# Shaping a nanobody against a DUF4307 protein

## The starting interface

The starting design is a 113-residue nanobody, and its target is a DUF4307 domain-containing protein from Actinomycetota. All structures and effects on binding described here come from computational prediction, not from laboratory measurement.

Target sequence: MSDEFSYNQRYGIRRRRGWVAPAIFFAITGTTWLVWTGLHHSNPPIRYSLISYSITSEQEISLRYSVVRQDKDASIICVLIARDFDKNVVGQINDEIGPGLASFERTTAVKSRGPAVNADVISCRLK

Starting design: QVQLQESGGGLVQAGGSLRLSCAASGNFYRDNPMGWYRQAPGKEREFVAAITYRGKTDYADSVKGRFTISRDNAKNTVYLQMNSLKPEDTAVYYCASQGLSYWGQGTQVTVSS

Backbone model:
């Protein structure tokens, strides 16, 4: 008789507390992973943005853009395009940027097959 | 597009000094950082120094305190003053904008013991 009563008390308490321990562990582990993932996602290794462009001729458009990189010792490649009035790509270059300054702006020309009205930097990646 | 003419390379004794020059022409000299890179035989090209139009500089750790980059914007020319040269500095030195789509043929620097 005493074993059954003692068992029921211990079993009931352990069932409730048994769930709490793994739940706390999962919550701490999951929160830690989310914090690390969120911090990593909010700091991309390369940031770039278009500053301006200027049409220099019927076969050329110049483009100015900014780059900020976490690893200034790694080379990167930025893809630059020129578009015509119909939004067709009429020029594209791969602009390789060597090690050096971590934050800078640069200007380069994109040659085009026809009159370009627009230019953009569409990606930058590690080489 | 920037056209680059390097000069000033040669043979020098260890502990000596040498000044490299890079005359730049073209539309984007003012708008782009300029720099020096070097490549020893059988090795990858490595960064040496860079300078912006306004004079902000950066150096590779291996040359800090020995090399000084400067620019004369009136002459569109970038200089690399190399002091306390070591045999390890032997390489072909290239002037480039930080966009590496074009650079010159380079100038040979040889440091002998």
């Amino acid at each position: 008789m005493s074993d059954e009563f003692s068992y029921n008390q211990r079993y009931g308490i352990r069932r409730r507390r048994g769930w709490v321990a793994p739940a706390i562990f999962f919550a701490i582990t999951g929160t830690t992973w989310l914090v690390w993932t969120g911090l990593h996602h909010s700091n991309p290794p390369i940031r770039y943005s278009l500053i301006s462009y200027s049409i220099t001729s019927e076969q050329e458009i110049s483009l100015r853009y900014s780059v900020v990189r976490q690893d200034k010792d790694a080379s990167i490649i930025c893809v630059l395009i020129a578009r015509d009035f119909d939004k067709n790509v009429v020029g594209q270059i791969n602009d390789e940027i060597g090690p050096g300054l971590a934050s800078f702006e640069r200007t380069t020309a994109v040659k085009s097959r026809g009159p370009a009205v627009n230019a953009d930097v569409i990606s930058c990646r590690l080489k | 597009q920037v056209q680059l003419q390097e000069s000033g390379g040669g043979l020098v004794q260890a502990g000596g000094s040498l000044r490299l020059s890079c005359a730049a022409s073209g539309n984007f000299y003012r708008d782009n950082p300029m720099g020096w890179y070097r490549q020893a035989p059988g090795k990858e090209r490595e960064f040496v120094a860079a300078i912006t139009y306004r004079g902000k500089t950066d150096y590779a750790d291996s040359v800090k305190g020995r090399f000084t980059i400067s620019r004369d914007n009136a002459k569109n020319t970038v200089y690399l003053q190399m002091n306390s040269l070591k045999p390890e500095d032997t390489a072909v030195y290239y002037c480039a904008s930080q966009g590496l789509s074009y650079w010159g043929q380079g100038t040979q620097v040889t440091v002998s013991s």

Numbering runs sequentially along each chain rather than following an antibody scheme. Target residues are always labelled as such, and all others belong to the binder.

The nanobody gathers around a target loop running from G98 to L101. P33 in CDR1, A50 and T52 in CDR2, and Q98 in CDR3 surround target L101, while framework residues Y37 and F47 meet target P99. Q98 and L100 form backbone-to-backbone hydrogen bonds with target G98 and E96, respectively. On one flank, N32 hydrogen-bonds to the backbone of target T107, and the D31 backbone to target R64. On another, D58 forms a salt bridge with target K72.

Each step modifies the best design so far, the running best, and is compared with it.

## CDR2, CDR3 and the target loop

Step 1 makes T57H, and predicted affinity improves. T57, in CDR2, has no steady contact with the target, whereas histidine just reaches target L101. The ring may help cover this hydrophobic side chain, although so light a contact is an incomplete explanation. H57 is carried forward.

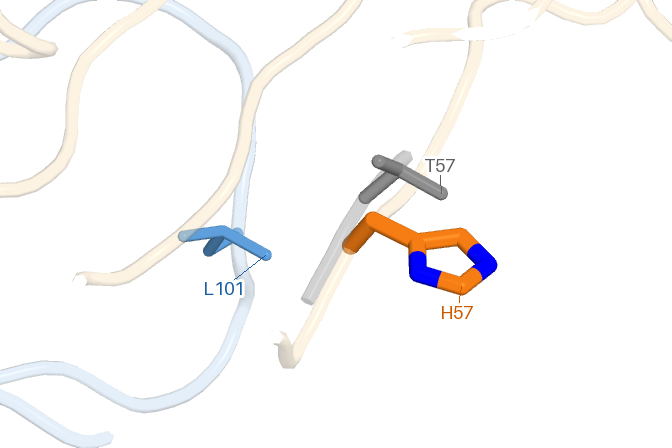
T57H beside target L101, with the old side chain in gray, the new one in orange and the target in blue. Dashes in these pictures mark polar contacts in a single prediction; the text follows the consensus of the predictions, so the two can differ.

In step 2, the G99S/L100P variant is predicted to bind more tightly than the running best. In CDR3, S99 brushes target E96 and R106 as glycine does, but no longer I97. P100 still rests against target E96 but gives up the contact with target G98 and, lacking an amide hydrogen, the backbone bond to E96. Q98 also stops packing against target L101.

These losses do not explain a gain. Removing a glycine and adding a proline both restrict the backbone, so the pair may hold CDR3 in a useful shape. Both substitutions are kept.

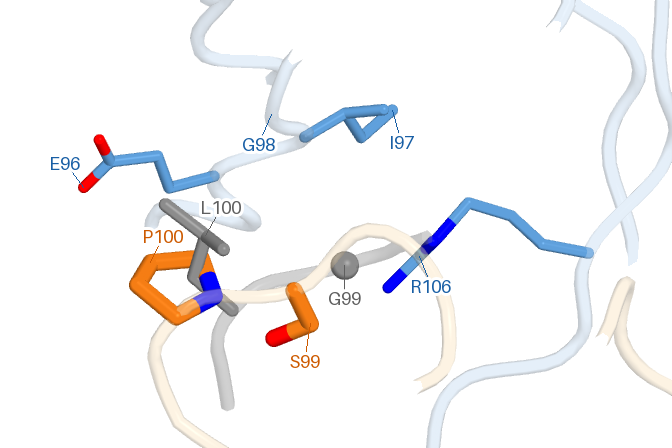
G99S/L100P with target E96, I97, G98 and R106.

Step 3 tries T52N, whose modelled binding parallels the running best. Asparagine lies against target L101, which threonine only grazes at this stage. F28 gains contact with target T107 and T108, and A50 with target G100. A polar amide may simply gain little from lying on a leucine. T52 stays.

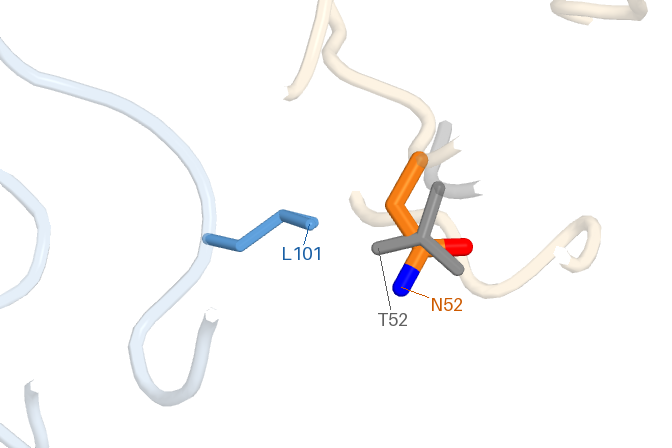
T52N beside target L101.

Step 4 introduces P33V/Q98H, which sharply lowers predicted affinity. Valine keeps proline's contacts with target L101 and F104. H98 retains the hydrogen bonds to the backbones of target G98 and L101 and spreads its contacts to target I97, L101 and F104, while S99 gains a bond to the backbone of target E96. The richer contacts do not account for the loss, though a rigid ring might fit this site less comfortably than flexible glutamine. Neither substitution is kept.

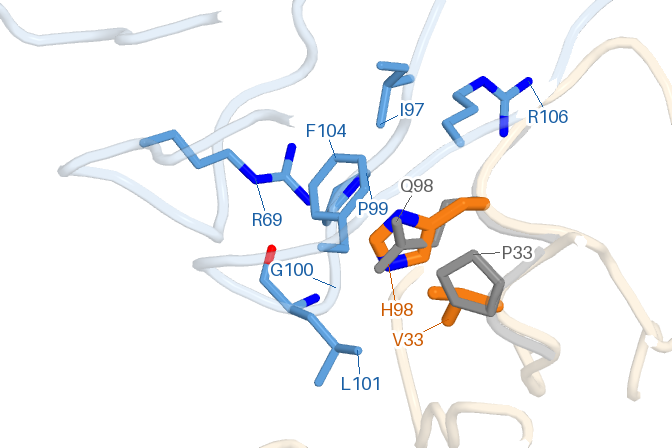
P33V/Q98H among target residues including I97, G100, L101 and F104.

## The flanking strands and target K72

Step 5 combines D31E/Y53F/S97Q/S101Y, and computed affinity rises. In CDR3, S101 has no steady partner, but Y101 lies against target E96 and hydrogen-bonds to it. Tyrosine suits an exposed glutamate because it offers both a broad ring and a hydrogen-bond donor. Q97 preserves the backbone bond to target R106, and position 53 stays clear of the target.

In CDR1, E31 only grazes target R64, giving up the backbone bond to it and the contact with target T107. Meanwhile Y29 settles across target S62, T107 and T108, and Q98 loses its packing against target G100. The two tyrosines are plausible sources of the gain, but no substitution is tested alone. All four are carried forward.

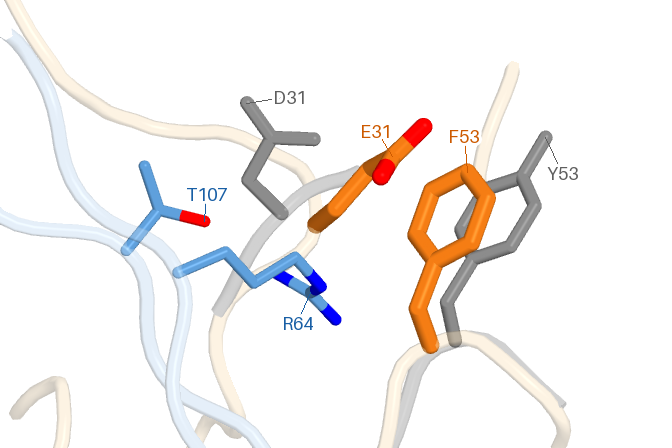
D31E and Y53F, with target R64 and T107.

With Y59E in step 6, the binder is predicted to hold the target about as tightly as the running best. Y59, in CDR2, bonds to target K72 through its backbone, whereas glutamate makes only a glancing contact. An acid near a lysine might seem attractive, but no new salt bridge forms. Y59 remains.

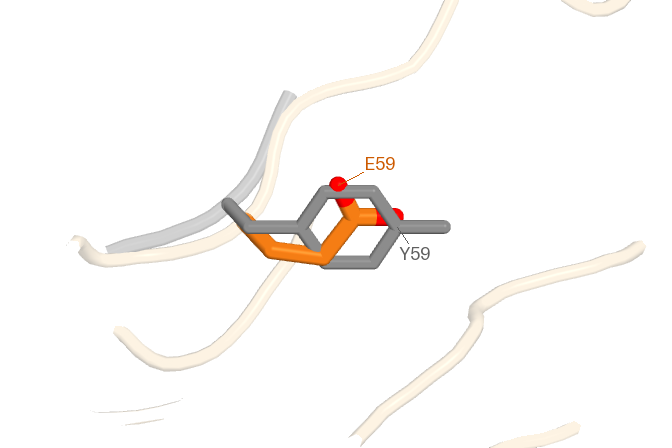
Y59E, with no target residue close enough to be drawn.

In step 7, E31D/N32D/T52S/H57T falls far below the running best in modelled binding. D31 recovers its backbone bond to target R64. D32 adds a salt bridge to that arginine while keeping asparagine's contacts with target R106 and T107. S52 and T57 still skim target L101, and D58 moves against target K72, but Y29 loses target S62 and A109.

The new salt bridge evidently does not secure a better design. Undoing the favorable T57H may contribute to the loss, as may the cost of stripping water from a charged D32. The set is discarded.

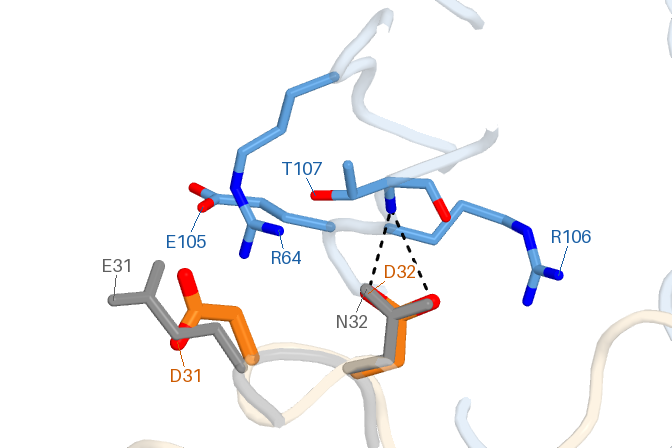
E31D and N32D with target R64, E105, R106 and T107.

## Around target L101, F104 and T107

Step 8 makes P33V alone, which leaves predicted affinity about unchanged. Valine, similarly compact and nonpolar, takes over proline's contacts with target L101 and F104. Y29 slips off target S62 and A109 with no evident net cost. This points to Q98H as the likelier cause of the loss in step 4, although the background has since changed. P33 is retained.

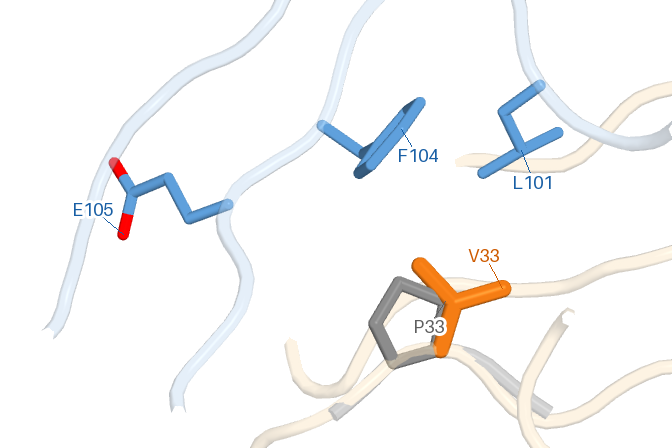
P33V with target L101, F104 and E105.

Step 9 tries P33W, and predicted affinity worsens. Tryptophan keeps target L101 and F104 and extends to target P99 and G100. Q98 picks up hydrogen bonds to target R106 and the backbone of target E105, but Q97 loses its bond to R106, and Y29 again leaves target S62 and A109. Since valine is tolerated, the likely problem is bulk that forces neighboring residues to rearrange. Proline stays.

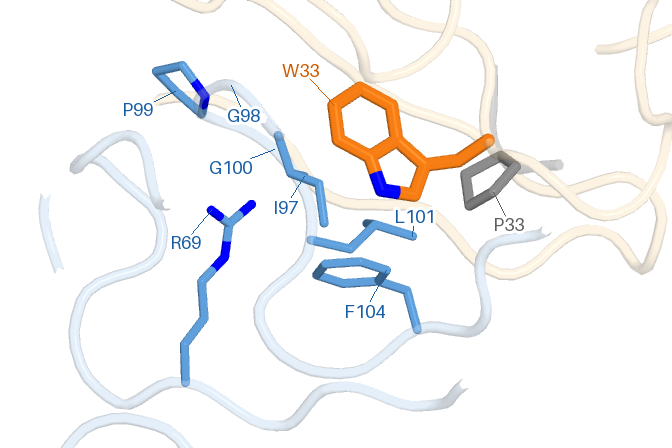
P33W among target residues including P99, G100, L101 and F104.

The A50S/P100G variant of step 10 is expected to bind far less tightly than the running best. S50 still meets target L101, but now brings a hydroxyl to a hydrophobic surface. In CDR3, G100 loses proline's contact with target E96 and probably loosens the loop. Also lost are the packing of Y29 against target S62 and of Y37 against target P99, along with the bond from Q97 to target R106. Either substitution could contribute, and neither is kept.

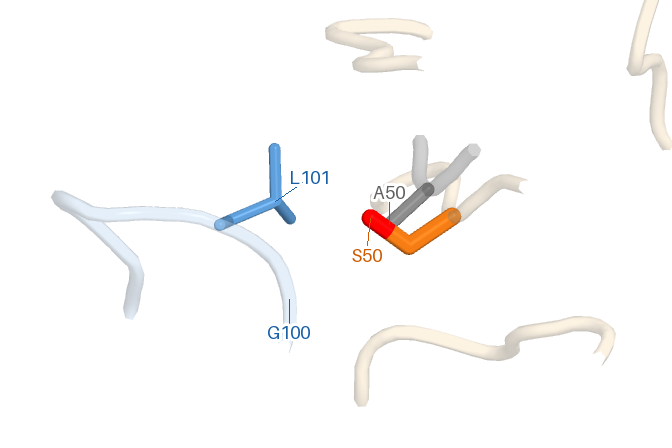
A50S beside target G100 and L101.

In step 11, N32T greatly underperforms the running best in predicted binding. Threonine keeps both the contact with target R106 and the hydrogen bond to the backbone of target T107, so the local contacts look much the same. Y29, however, loses target S62, T108 and A109. Asparagine may support a CDR1 shape that a residue branched close to the backbone cannot. N32 stays.

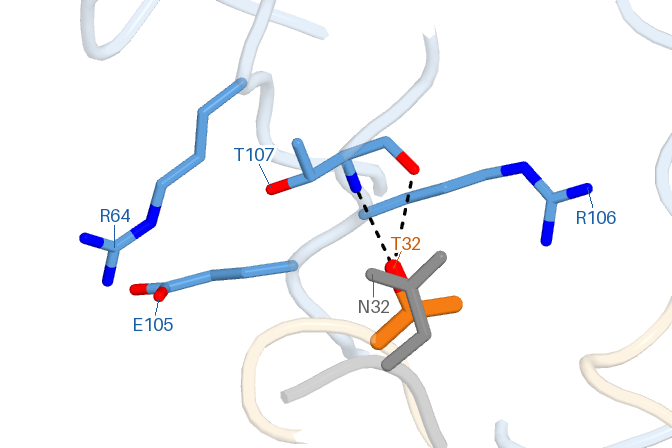
N32T with target R64, E105, R106 and T107.

## Across the binding loops

Step 12 makes P33T/T52V/H57R/Y59F, which steeply reduces predicted affinity. The variant cannot be placed reliably on the target, so its contacts are unknown. In the running best, P33, T52 and H57 all border target L101, and Y59 bonds to target K72. Adding polarity at 33 and charge at 57 may disturb the leucine's surroundings, but the causes cannot be separated. The set is dropped.

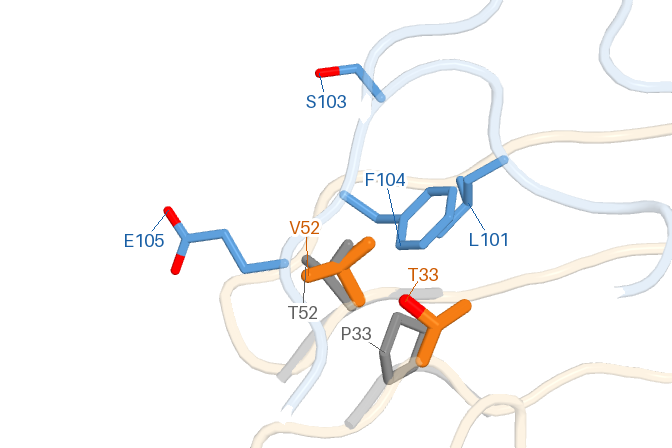
P33T and T52V, with the variant laid onto the earlier design's pose near target L101, S103, F104 and E105.

Step 13 introduces E31D/N32R/R54N/Q98Y. Predicted affinity is much worse, again without a trustworthy pose. E31 and R54 have little or no target contact to lose, whereas N32 and Q98 both bond to the target backbone. Arginine at 32 would bring positive charge near target R64 and R106, and tyrosine at 98 could crowd the target loop. Nothing is carried forward.

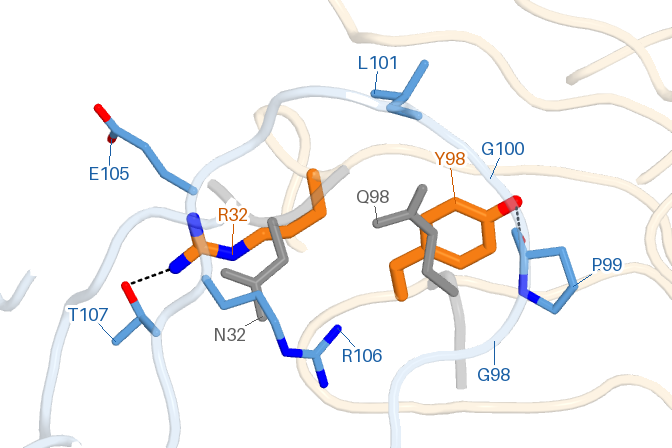
N32R and Q98Y with target residues G98 to L101 and E105 to T107.

In step 14, N32E/I51N is predicted to bind far more weakly than the running best, and its placement is uncertain. Glutamate lengthens and charges the side chain that bonds to target T107. I51 only skims target L101, but this position usually faces the nanobody core, where asparagine could unsettle CDR2. Both original residues remain.

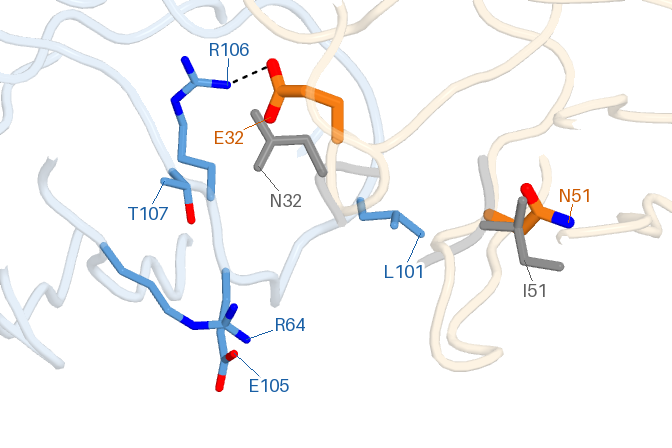
N32E/I51N with target R64, L101 and E105 to T107.

Step 15 tests Y29E/D58F, whose computed binding falls far short of the running best, with no dependable pose. Y29E removes the ring lying across target S62 and T107 to A109 and would place an acid near target E60. D58F removes the charge that pairs with target K72. Either could be costly, and the pair is discarded.

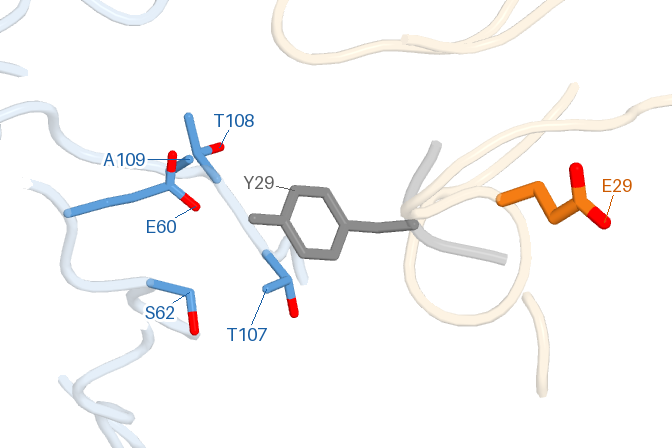
Y29E, with the variant laid onto the earlier design's pose near target E60, S62 and T107 to A109.

Step 16 makes A50S alone, which lowers predicted affinity. Serine keeps the contact with target L101 and adds a hydrogen bond to its backbone, while N32, T52 and D58 gain packing against target T107, L101 and K72, respectively. However, Q98 loses its own bond to the L101 backbone, Y37 its packing against target P99, and Y101 its packing against target E96.

The hydroxyl seems to displace existing interactions more than it adds to them. The loss is smaller than in step 10, suggesting that P100G adds a penalty there. A50 stays.

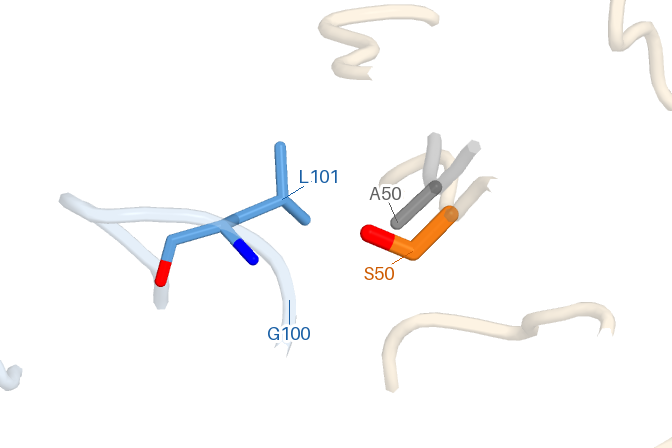
A50S alone, beside target G100 and L101.

Step 17 introduces Q97W/Q98Y, and predicted affinity worsens greatly. W97 has no steady target contact, and the backbone bond to target R106 now comes from Y98, which gives up glutamine's bonds to target G98 and L101. N32 gains packing against target T107, but Y29 loses target A109, Y37 its packing against target P99, and Y101 its bond to target E96. The two large rings appear to shift CDR3 out of register. Neither is kept.

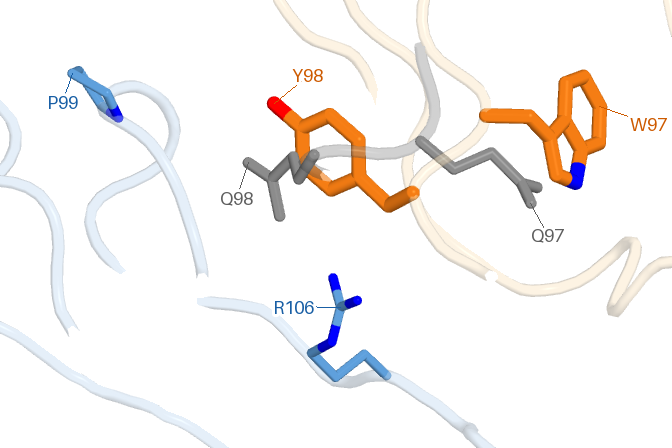
Q97W/Q98Y with target P99 and R106, showing the old binder laid onto the new pose.

## What the target wants

The best design overall is the one reached in step 5, carrying D31E/Y53F/T57H/S97Q/G99S/L100P/S101Y. It is predicted to bind far better than the starting design, and its interface is modelled with confidence.

Final design: QVQLQESGGGLVQAGGSLRLSCAASGNFYRENPMGWYRQAPGKEREFVAAITFRGKHDYADSVKGRFTISRDNAKNTVYLQMNSLKPEDTAVYYCAQQSPYYWGQGTQVTVSS

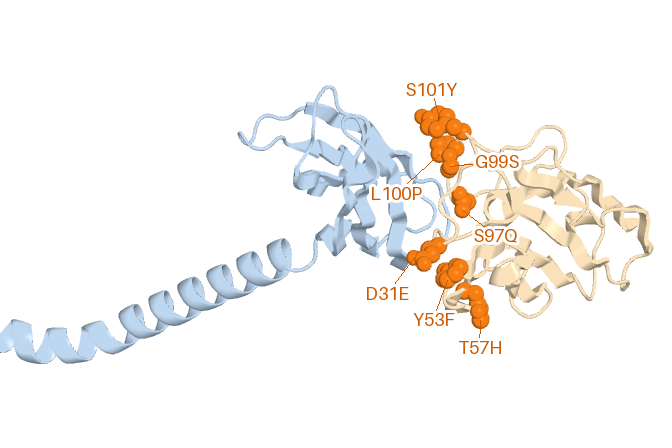
The final complex, with the target in pale blue, the binder in pale orange and the side chains that differ from the start as orange spheres.

The predictions favor compact, nonpolar side chains around target L101 and F104: alanine at 50, and proline or valine at 33. Histidine is preferred to threonine at 57, on the edge of this patch. The untested framework aromatics Y37 and F47 cover target P99.

In CDR3, the favored arrangement has Q98 bonded to the backbones of target G98 and L101, the backbone of 97 bonded to target R106, and S99 and P100 probably steadying the loop. P100 and Y101 together cover target E96. On the flanks, the best design keeps N32 against target R106 and T107, an aromatic Y29 across the neighboring strands, and an acidic D58 facing target K72. Positions 52 and 59 each tolerate a substitution without predicted benefit.

The predictions argue against tryptophan at 33, serine at 50 and threonine at 32. Every variant with a charge at 32, a ring at 98 or glycine at 100 also fares far worse, though always alongside other substitutions. Extra contacts alone are a poor guide here, and the predictions favor additions that leave the existing fit around the target loop intact.